The surface covered on the target, a DUF3783 domain-containing protein from Pectinatus, was made up of one face of a long helix near the C-terminus, a neighboring strand, and the loops and shorter helical stretches around them. The binder was a nanobody (VHH). Every effect on binding described here was a computed judgment of a predicted structure, and neither structures nor outcomes were measured.

Target sequence: MDKRKEEKILLYNFSDEEYLNQISGIFKALRIQVVILKPEDYCQKIGYLLKLPGFSVVERDEDKDFDFNHEVLVFYNIKNKRLDEVLKKLRNADIEIIYKAVVTPLNRFWSLERLCLSIQKEHGYILEQKSKNE

Starting nanobody: QLQLVESGGGLVQPGGSLRLSCAASGFIFSLFNMAWVRQPHGKGLEYIATIDNIDNAGYYSDSVKGRFTISRDNAKNTLYLQMNSLKPEDTAMYYCARLTVNIDTGRMYKGQGTQVTVSS

A model of the two together, with the target as the first chain:
């Protein structure tokens, strides 16, 4: 029915083409749709980039750029057990992407820029809490 | 210790109003998006309202849109849900939830809940 076409992973800020192809190949072998995002996509809503109904293109501010120096993976409609399989395959290939997010009912309304910054803030907070507790 | 403590539930007649509160502690409240979720007896969890931690925009399920209002007070570490025009189908256990985006940190932590019963 409405199935595998809905599993998607958005890839953002991959500057090394060989690395990008390696990672994309892993996802494609799992029959997950790979969406390679462009630098200018920072202003678009996650729901628009996923082509979900009810999302419109956002007009880009030509005077603004978003300089985010980290690879980002965004996972859409991948059930927990299957997500664990994806993560295991990345680990087995020695691929470590720090900024990984899941699409939620809330964050599909965020811009890609907002999502990237939020992942970064959460990561920094968690690292800080771990160092205080150790 | 991370804690979310809901209050303000109770018995109310159809058409009535209630205001739920959630006291948060053990984490930096302003860094996280928050939500109210509910669980009617014998059913699964339903997301009903979420609030953005940056611009305080609220997002609502169709079942409550126009009747419920989510809000937060970062200075008091408190999340609120104003519930108006209550219906019998709003009867449920209501939970305050902290949401995360990062896959490695988990996606939701919820409190113990507060019961809302809408009955004549």
């Amino acid at each position: 029915m409405d199935k595998r076409k809905e599993e998607k992973i958005l890839l953002y800020n991959f500057s090394d083409e060989e690395y990008l192809n390696q990672i994309s190949g892993i996802f494609k072998a799992l029959r997950i749709q790979v969406v390679i995002l462009k630098p200018e996509d920072y202003c678009q809503k996650i729901g628009y980039l996923l082509k979900l109904p009810g999302f419109s293109v956002v007009e880009r501010d030509e005077d603004k750029d978003f300089d985010f120096n980290h690879e980002v993976l965004v996972f859409y409609n991948i059930k927990n057990k299957r997500l664990d399989e994806v993560l295991k395959k990345l680990r087995n290939a020695d691929i470590e992407i720090i900024y990984k997010a899941v699409v939620t009912p809330l964050n599909r309304f965020w811009s890609l820029e907002r999502l990237c910054l939020s992942i970064q803030k959460e990561h920094g907070y968690i690292l800080e809490q771990k160092s205080k507790n150790e | 210790q991370l804690q979310l403590v809901e209050s303000g539930g109770g018995l109310v007649q159809p058409g009535g109003s209630l205001r739920l509160s959630c006291a948060a502690s053990g984490f930096i409240f302003s860094l996280f998006n928050m939500a109210w979720v509910r669980q009617p007896h014998g059913k699964g969890l339903e997301y009903i309202a979420t609030i953005d931690n940056i611009d305080n925009a609220g997002y609502y399920s169709d079942s409550v849109k126009g009747r419920f209002t989510i809000s937060r007070d970062n200075a008091k570490n408190t999340l609120y849900l104003q519930m108006n025009s209550l219906k019998p189908e709003d009867t449920a256990m209501y939970y305050c939830a902290r949401l995360t985006v990062n896959i490695d940190t988990g996606r939701m932590y919820k409190g113990q809940g507060t019961q809302v019963t809408v009955s004549s």

Residues were numbered sequentially along each chain, not by an antibody scheme. At the start, binder residues 28, 31 and 32 lay against target Tyr125, residues 50 to 59 faced target Leu106, Trp110 and Arg114, and the CDR3 loop spanned helix and strand. Each variant was made from and compared with the parent sequence, meaning the best design up to that point.

The first variant, D52Y/V101M, was a far poorer predicted binder and was set aside. In the parent sequence, Asp52 formed a salt bridge with target Arg114 and a hydrogen bond with Trp110, while binder Val101 rested against target Trp110, Leu115 and Glu122. The variant could not be placed reliably on the target. Losing the acid was a plausible cause, though this pair did not separate the two swaps.

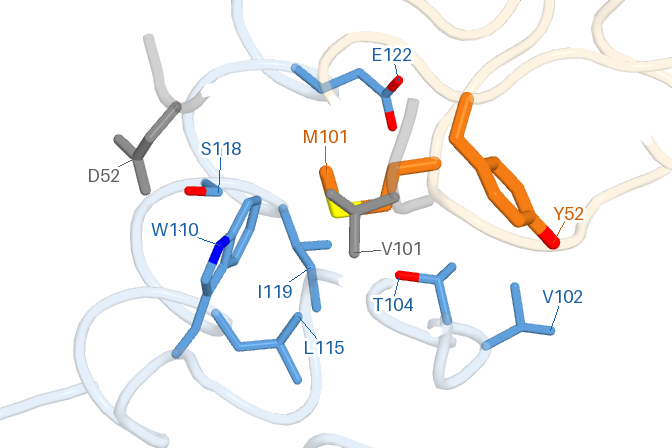
D52Y/V101M near target Trp110, Leu115 and Glu122, with old side chains in gray, new ones in orange and target residues in blue. Each close-up shows one of several predicted models, with close polar atoms joined by dashes; the description keeps to bonds found in a majority of the models.

With T100K/N102Q, predicted binding was sharply reduced. Binder Thr100 had leaned on target Glu122, and the backbone of binder Asn102 had hydrogen bonded to the same residue. A lysine might have paired with that glutamate, but no trustworthy bound arrangement emerged, leaving the loss unexplained.

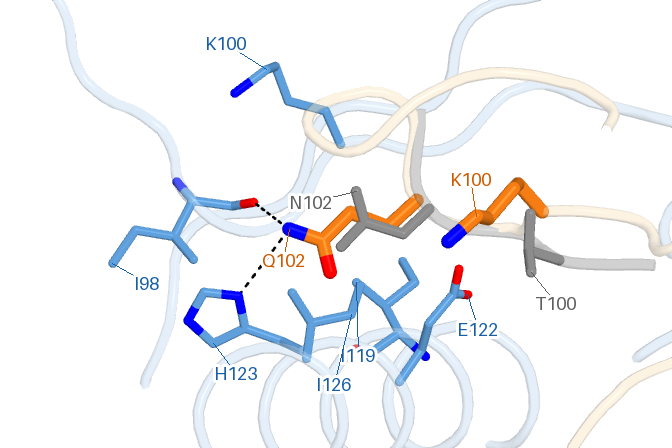
T100K/N102Q beside target Ile98, Ile119 and Glu122.

Y59V/N102V left predicted binding essentially unchanged and was not kept. Binder position 59 still touched target Phe109 but lost Leu106. The valine at binder position 102 retained the backbone hydrogen bond to target Glu122 and added packing against Ile119, Glu122 and Ile126. The loss and the gain may have offset each other.

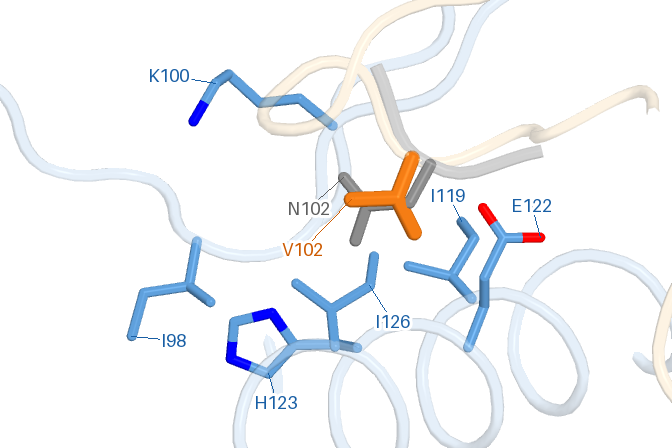
N102V with target Ile119, Glu122 and Ile126.

The calculation was about neutral on L31T/R107K, so the parent sequence stood. Threonine met target Tyr125 as leucine had, while lysine gave up the arginine's hydrogen bond to target Asn80 and its contact with target Val102. New hydrogen bonds, from the binder's Ser30 backbone to target Lys121 and from binder Asn53 to target Ser118, perhaps compensated.

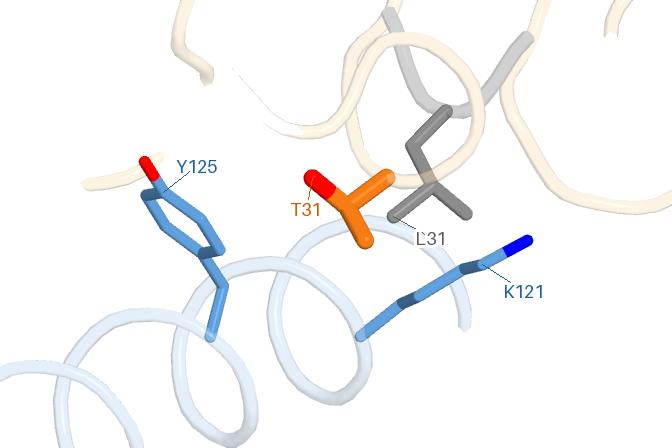
L31T next to target Lys121 and Tyr125.

L99K/V101R was disfavored by the calculation. Binder Leu99 had only grazed target Glu122, whereas Val101 had occupied a largely nonpolar site by target Trp110 and Leu115. The variant had no dependable docked model. Burying a charge at position 101 probably cost more than the nearby glutamate could repay, although the lysine may also have contributed.

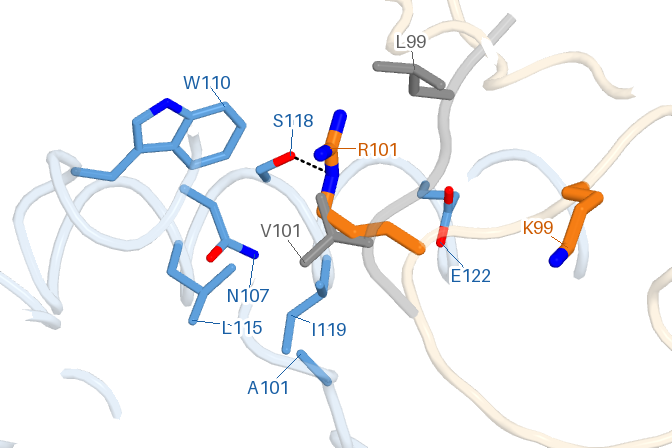
L99K/V101R among target Trp110, Leu115, Ile119 and Glu122.

T105W improved predicted binding and became the parent sequence. Threonine had reached only target Ile126, but tryptophan spread along the helix over Glu122, His123, Ile126, Leu127 and Lys130. Binder Ile103 also picked up target Leu87. The broad ring likely helped by covering helix surface that a small polar side chain had left exposed.

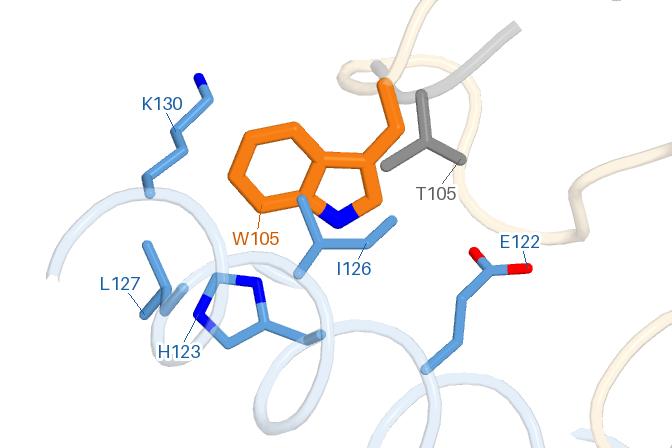
T105W along target Glu122, His123, Ile126, Leu127 and Lys130.

The single swap D52R gave a much poorer predicted binder. Aspartate had touched target Leu106, hydrogen bonded to Trp110 and paired with Arg114; with arginine, the nanobody's placement became uncertain. Putting a positive charge opposite target Arg114 presumably turned attraction into repulsion, and it also removed the acceptor for the tryptophan's ring NH.

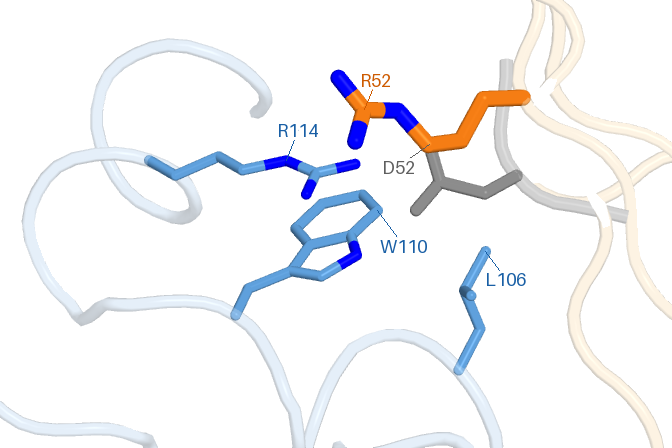
D52R with target Leu106, Trp110 and Arg114.

I28L/W105Y was strongly favored by the calculation, and both swaps were carried forward. Binder Leu28 kept the packing and backbone hydrogen bond that isoleucine had made with target Tyr125. Binder Tyr105 covered less than tryptophan, just target His123 and Ile126, but added a hydrogen bond to His123. The smaller ring may have fitted the helix more neatly, though the contacts did not account for so large a gain and neither swap was tested alone.

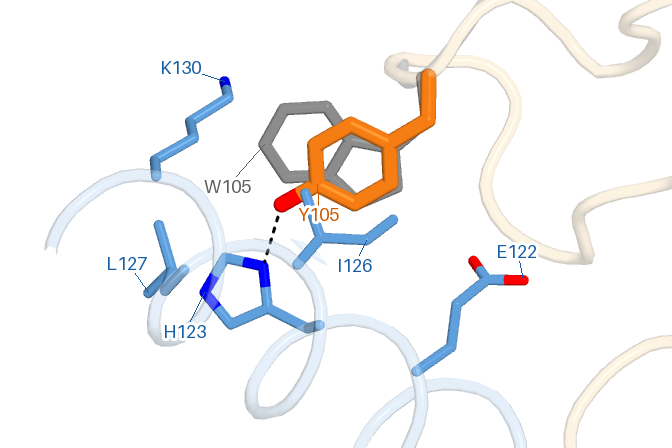
W105Y beside target His123, Ile126 and Leu127.

Predicted binding was reduced for V101I/N102W, which was dropped. Locally the contacts grew: binder Ile101 added target Ser118 and a main-chain hydrogen bond with target Val102, and binder Trp102 extended over target Glu122, His123 and Ile126. Binder Tyr105, however, lost both its packing and its hydrogen bond with His123. The two rings may have competed for one patch of helix.

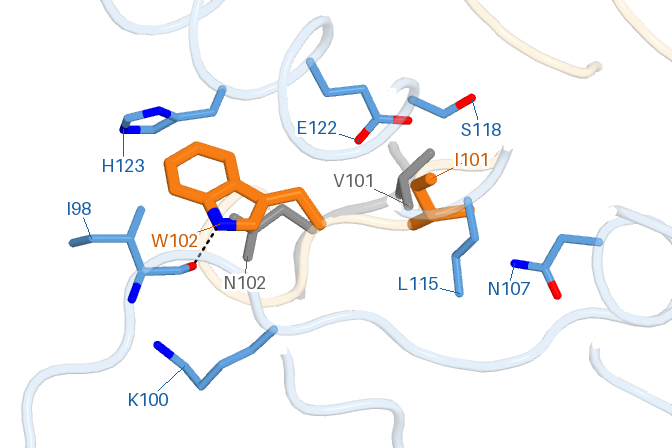
V101I/N102W near target Ser118, Glu122 and His123.

G58A/V101L was a better predicted binder and took over as the parent sequence. Binder Ala58 just brushed target Leu106, where glycine had made no lasting contact. Leu101 kept valine's contacts with target Trp110, Ile119 and Glu122 and also reached Ser118 and Ala101, the latter no longer touched by binder Ile103. Fuller occupation of this nonpolar site was a reasonable explanation, but a contribution from Ala58 could not be excluded.

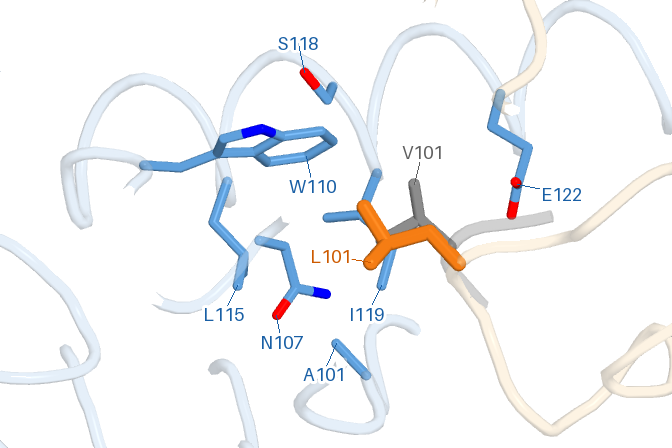
V101L among target Ala101, Trp110, Ser118 and Ile119.

For I54L/Y105F, predicted binding stayed about level, and the parent sequence was retained. Leucine lay against target Arg114 as isoleucine had. Phenylalanine lost the hydrogen bond to target His123 but still covered His123 and Ile126 and added Leu127, while binder Phe32 gained target Ile126. This suggested that the ring at position 105 mattered more than its hydroxyl.

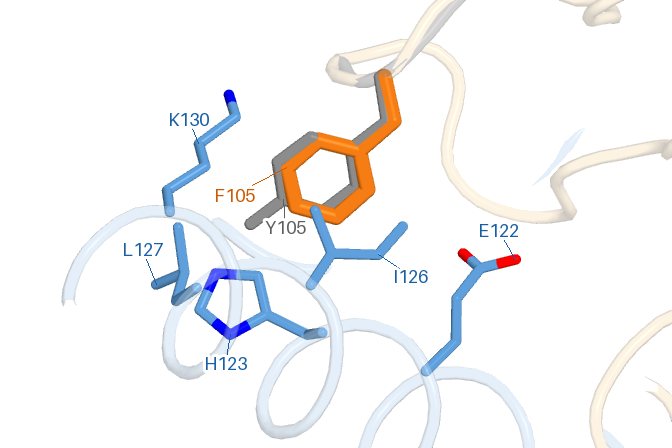
Y105F with target His123, Ile126 and Leu127.

L101E greatly reduced predicted binding. The glutamate found a hydrogen bond to target Asn107 and touched Trp110 and Leu115, but lost leucine's packing against Ala101, Ser118 and Ile119 and sat close to the acidic Glu122. Elsewhere, binder Asn33 gained contact with target Trp110, but Asp52 lost its hydrogen bond to that residue and binder Phe32 left Glu122. Charge burial and repulsion likely outweighed the new contacts.

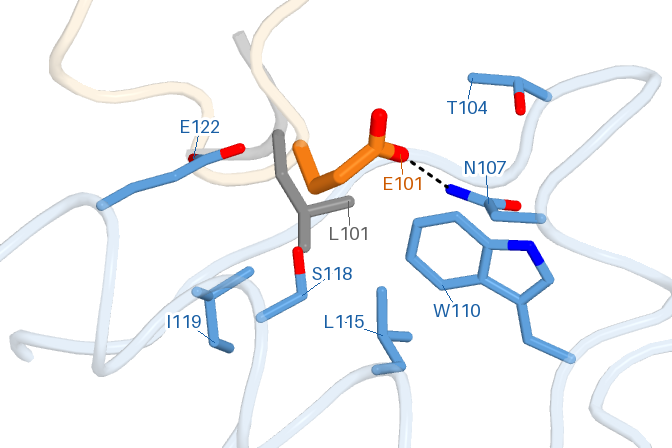
L101E near target Asn107, Trp110, Leu115 and Glu122.

T50S made no appreciable difference to predicted binding and was not adopted. Serine rested on target Leu106 as threonine had, so the extra methyl group seemed dispensable.

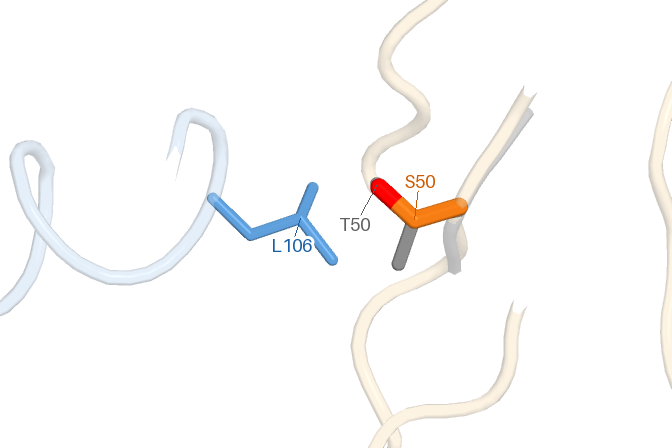
T50S next to target Leu106.

I103V was neither favored nor disfavored, and isoleucine stayed. Valine lost contact with target Val102 but preserved the packing against Phe75, Leu83, Leu87 and Lys100, along with the main-chain hydrogen bond to Lys100. The shorter branched side chain apparently filled enough of this hydrophobic pocket.

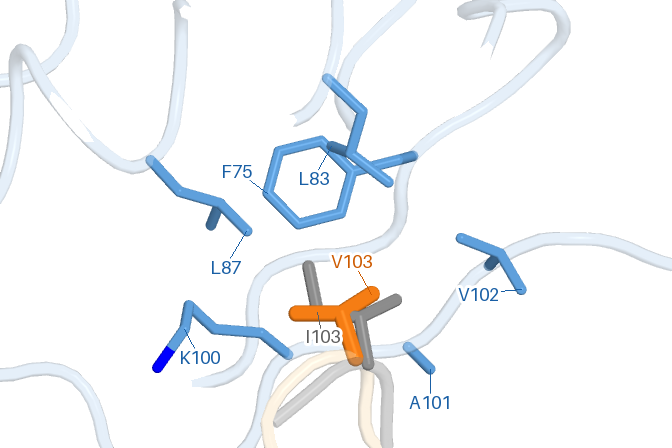
I103V among target Phe75, Leu83, Leu87 and Lys100.

On its own, D52Y produced a far poorer predicted binder. Tyrosine lay against target Leu106 and Trp110, but the salt bridge to Arg114 and the hydrogen bond to Trp110 were gone. Aromatic packing appeared to be no substitute for the carboxylate. This swap could have been enough to explain the first variant's result, leaving the effect of methionine at 101 unknown.

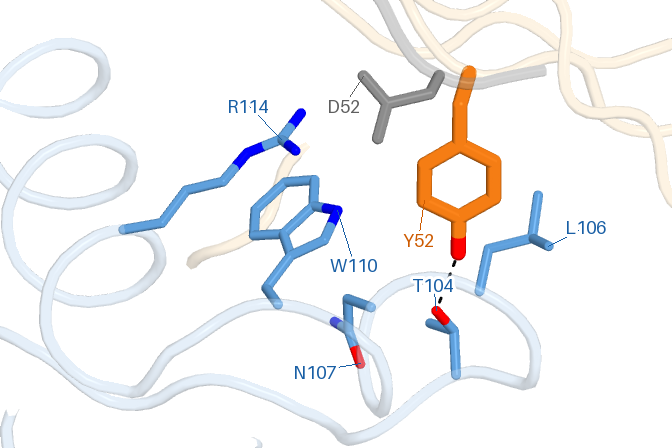
D52Y beside target Leu106, Trp110 and Arg114.

The calculation disfavored I51T/A57V. Binder position 51 only skimmed target Leu106 before and after, while Val57 settled against it more closely than alanine had. Binder Asp55 gained a salt bridge to target Arg114, and binder Leu101 lost target Ala101. These contacts did not clearly explain the decline. The isoleucine at 51 usually points into a nanobody's core, so a polar replacement may have unsettled the loop.

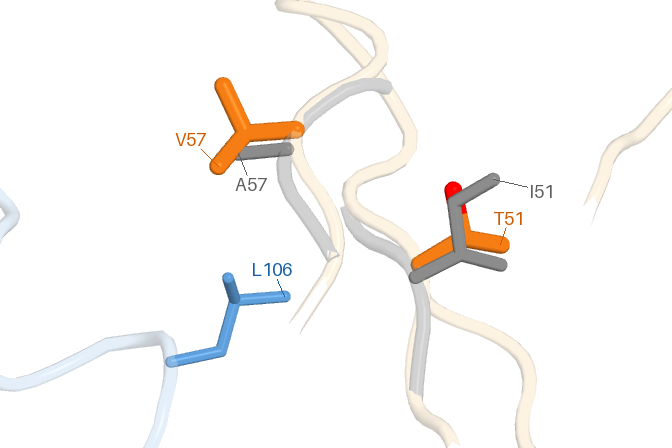
I51T/A57V with target Leu106.

The best design overall was the G58A/V101L variant, which differed from the start by I28L/G58A/V101L/T105Y. It was a far better predicted binder than the starting nanobody, and its interface was modelled with confidence.

Final nanobody: QLQLVESGGGLVQPGGSLRLSCAASGFLFSLFNMAWVRQPHGKGLEYIATIDNIDNAAYYSDSVKGRFTISRDNAKNTLYLQMNSLKPEDTAMYYCARLTLNIDYGRMYKGQGTQVTVSS

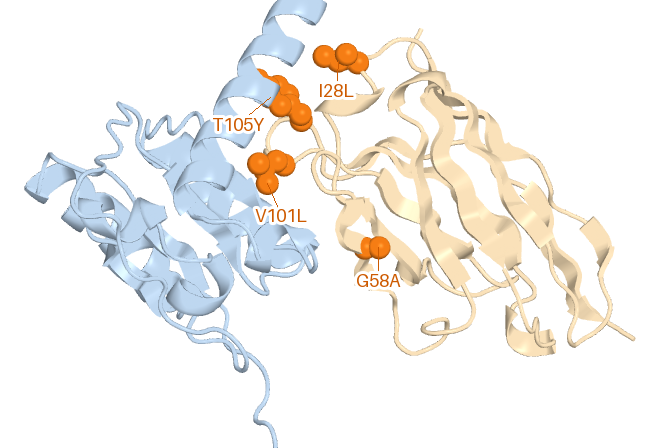
The whole final complex, with the target in pale blue, the binder in pale orange and side chains that differ from the start as orange spheres.

Taken together, the predictions favored aspartate at binder position 52, paired with target Arg114 and Trp110, and an aromatic ring at 105 over target His123 and Ile126, where tyrosine and phenylalanine looked comparable. They also favored a nonpolar side chain at 101, leucine in the best design, between target Trp110 and Ile119. Binder position 103 took either isoleucine or valine in the pocket formed by target Phe75, Leu83 and Leu87.

In the model, these side chains were supported by backbone hydrogen bonds from binder residues 101 and 102 to target Glu122, and from 103 to target Lys100. Binder Leu28, Leu31 and Phe32 gathered around target Tyr125, and binder Asp104, which was never varied, paired with target Lys100. Binder positions 31, 50, 54, 59 and 107 appeared to tolerate the swaps tried there, most of them made in pairs.

The predictions argued most clearly against replacing the acid at 52 with a basic or aromatic residue, and against an acid at 101. Paired swaps also cast doubt on positive charges at 99 to 101, a bulky ring at 102 beside the one at 105, and a polar residue at 51.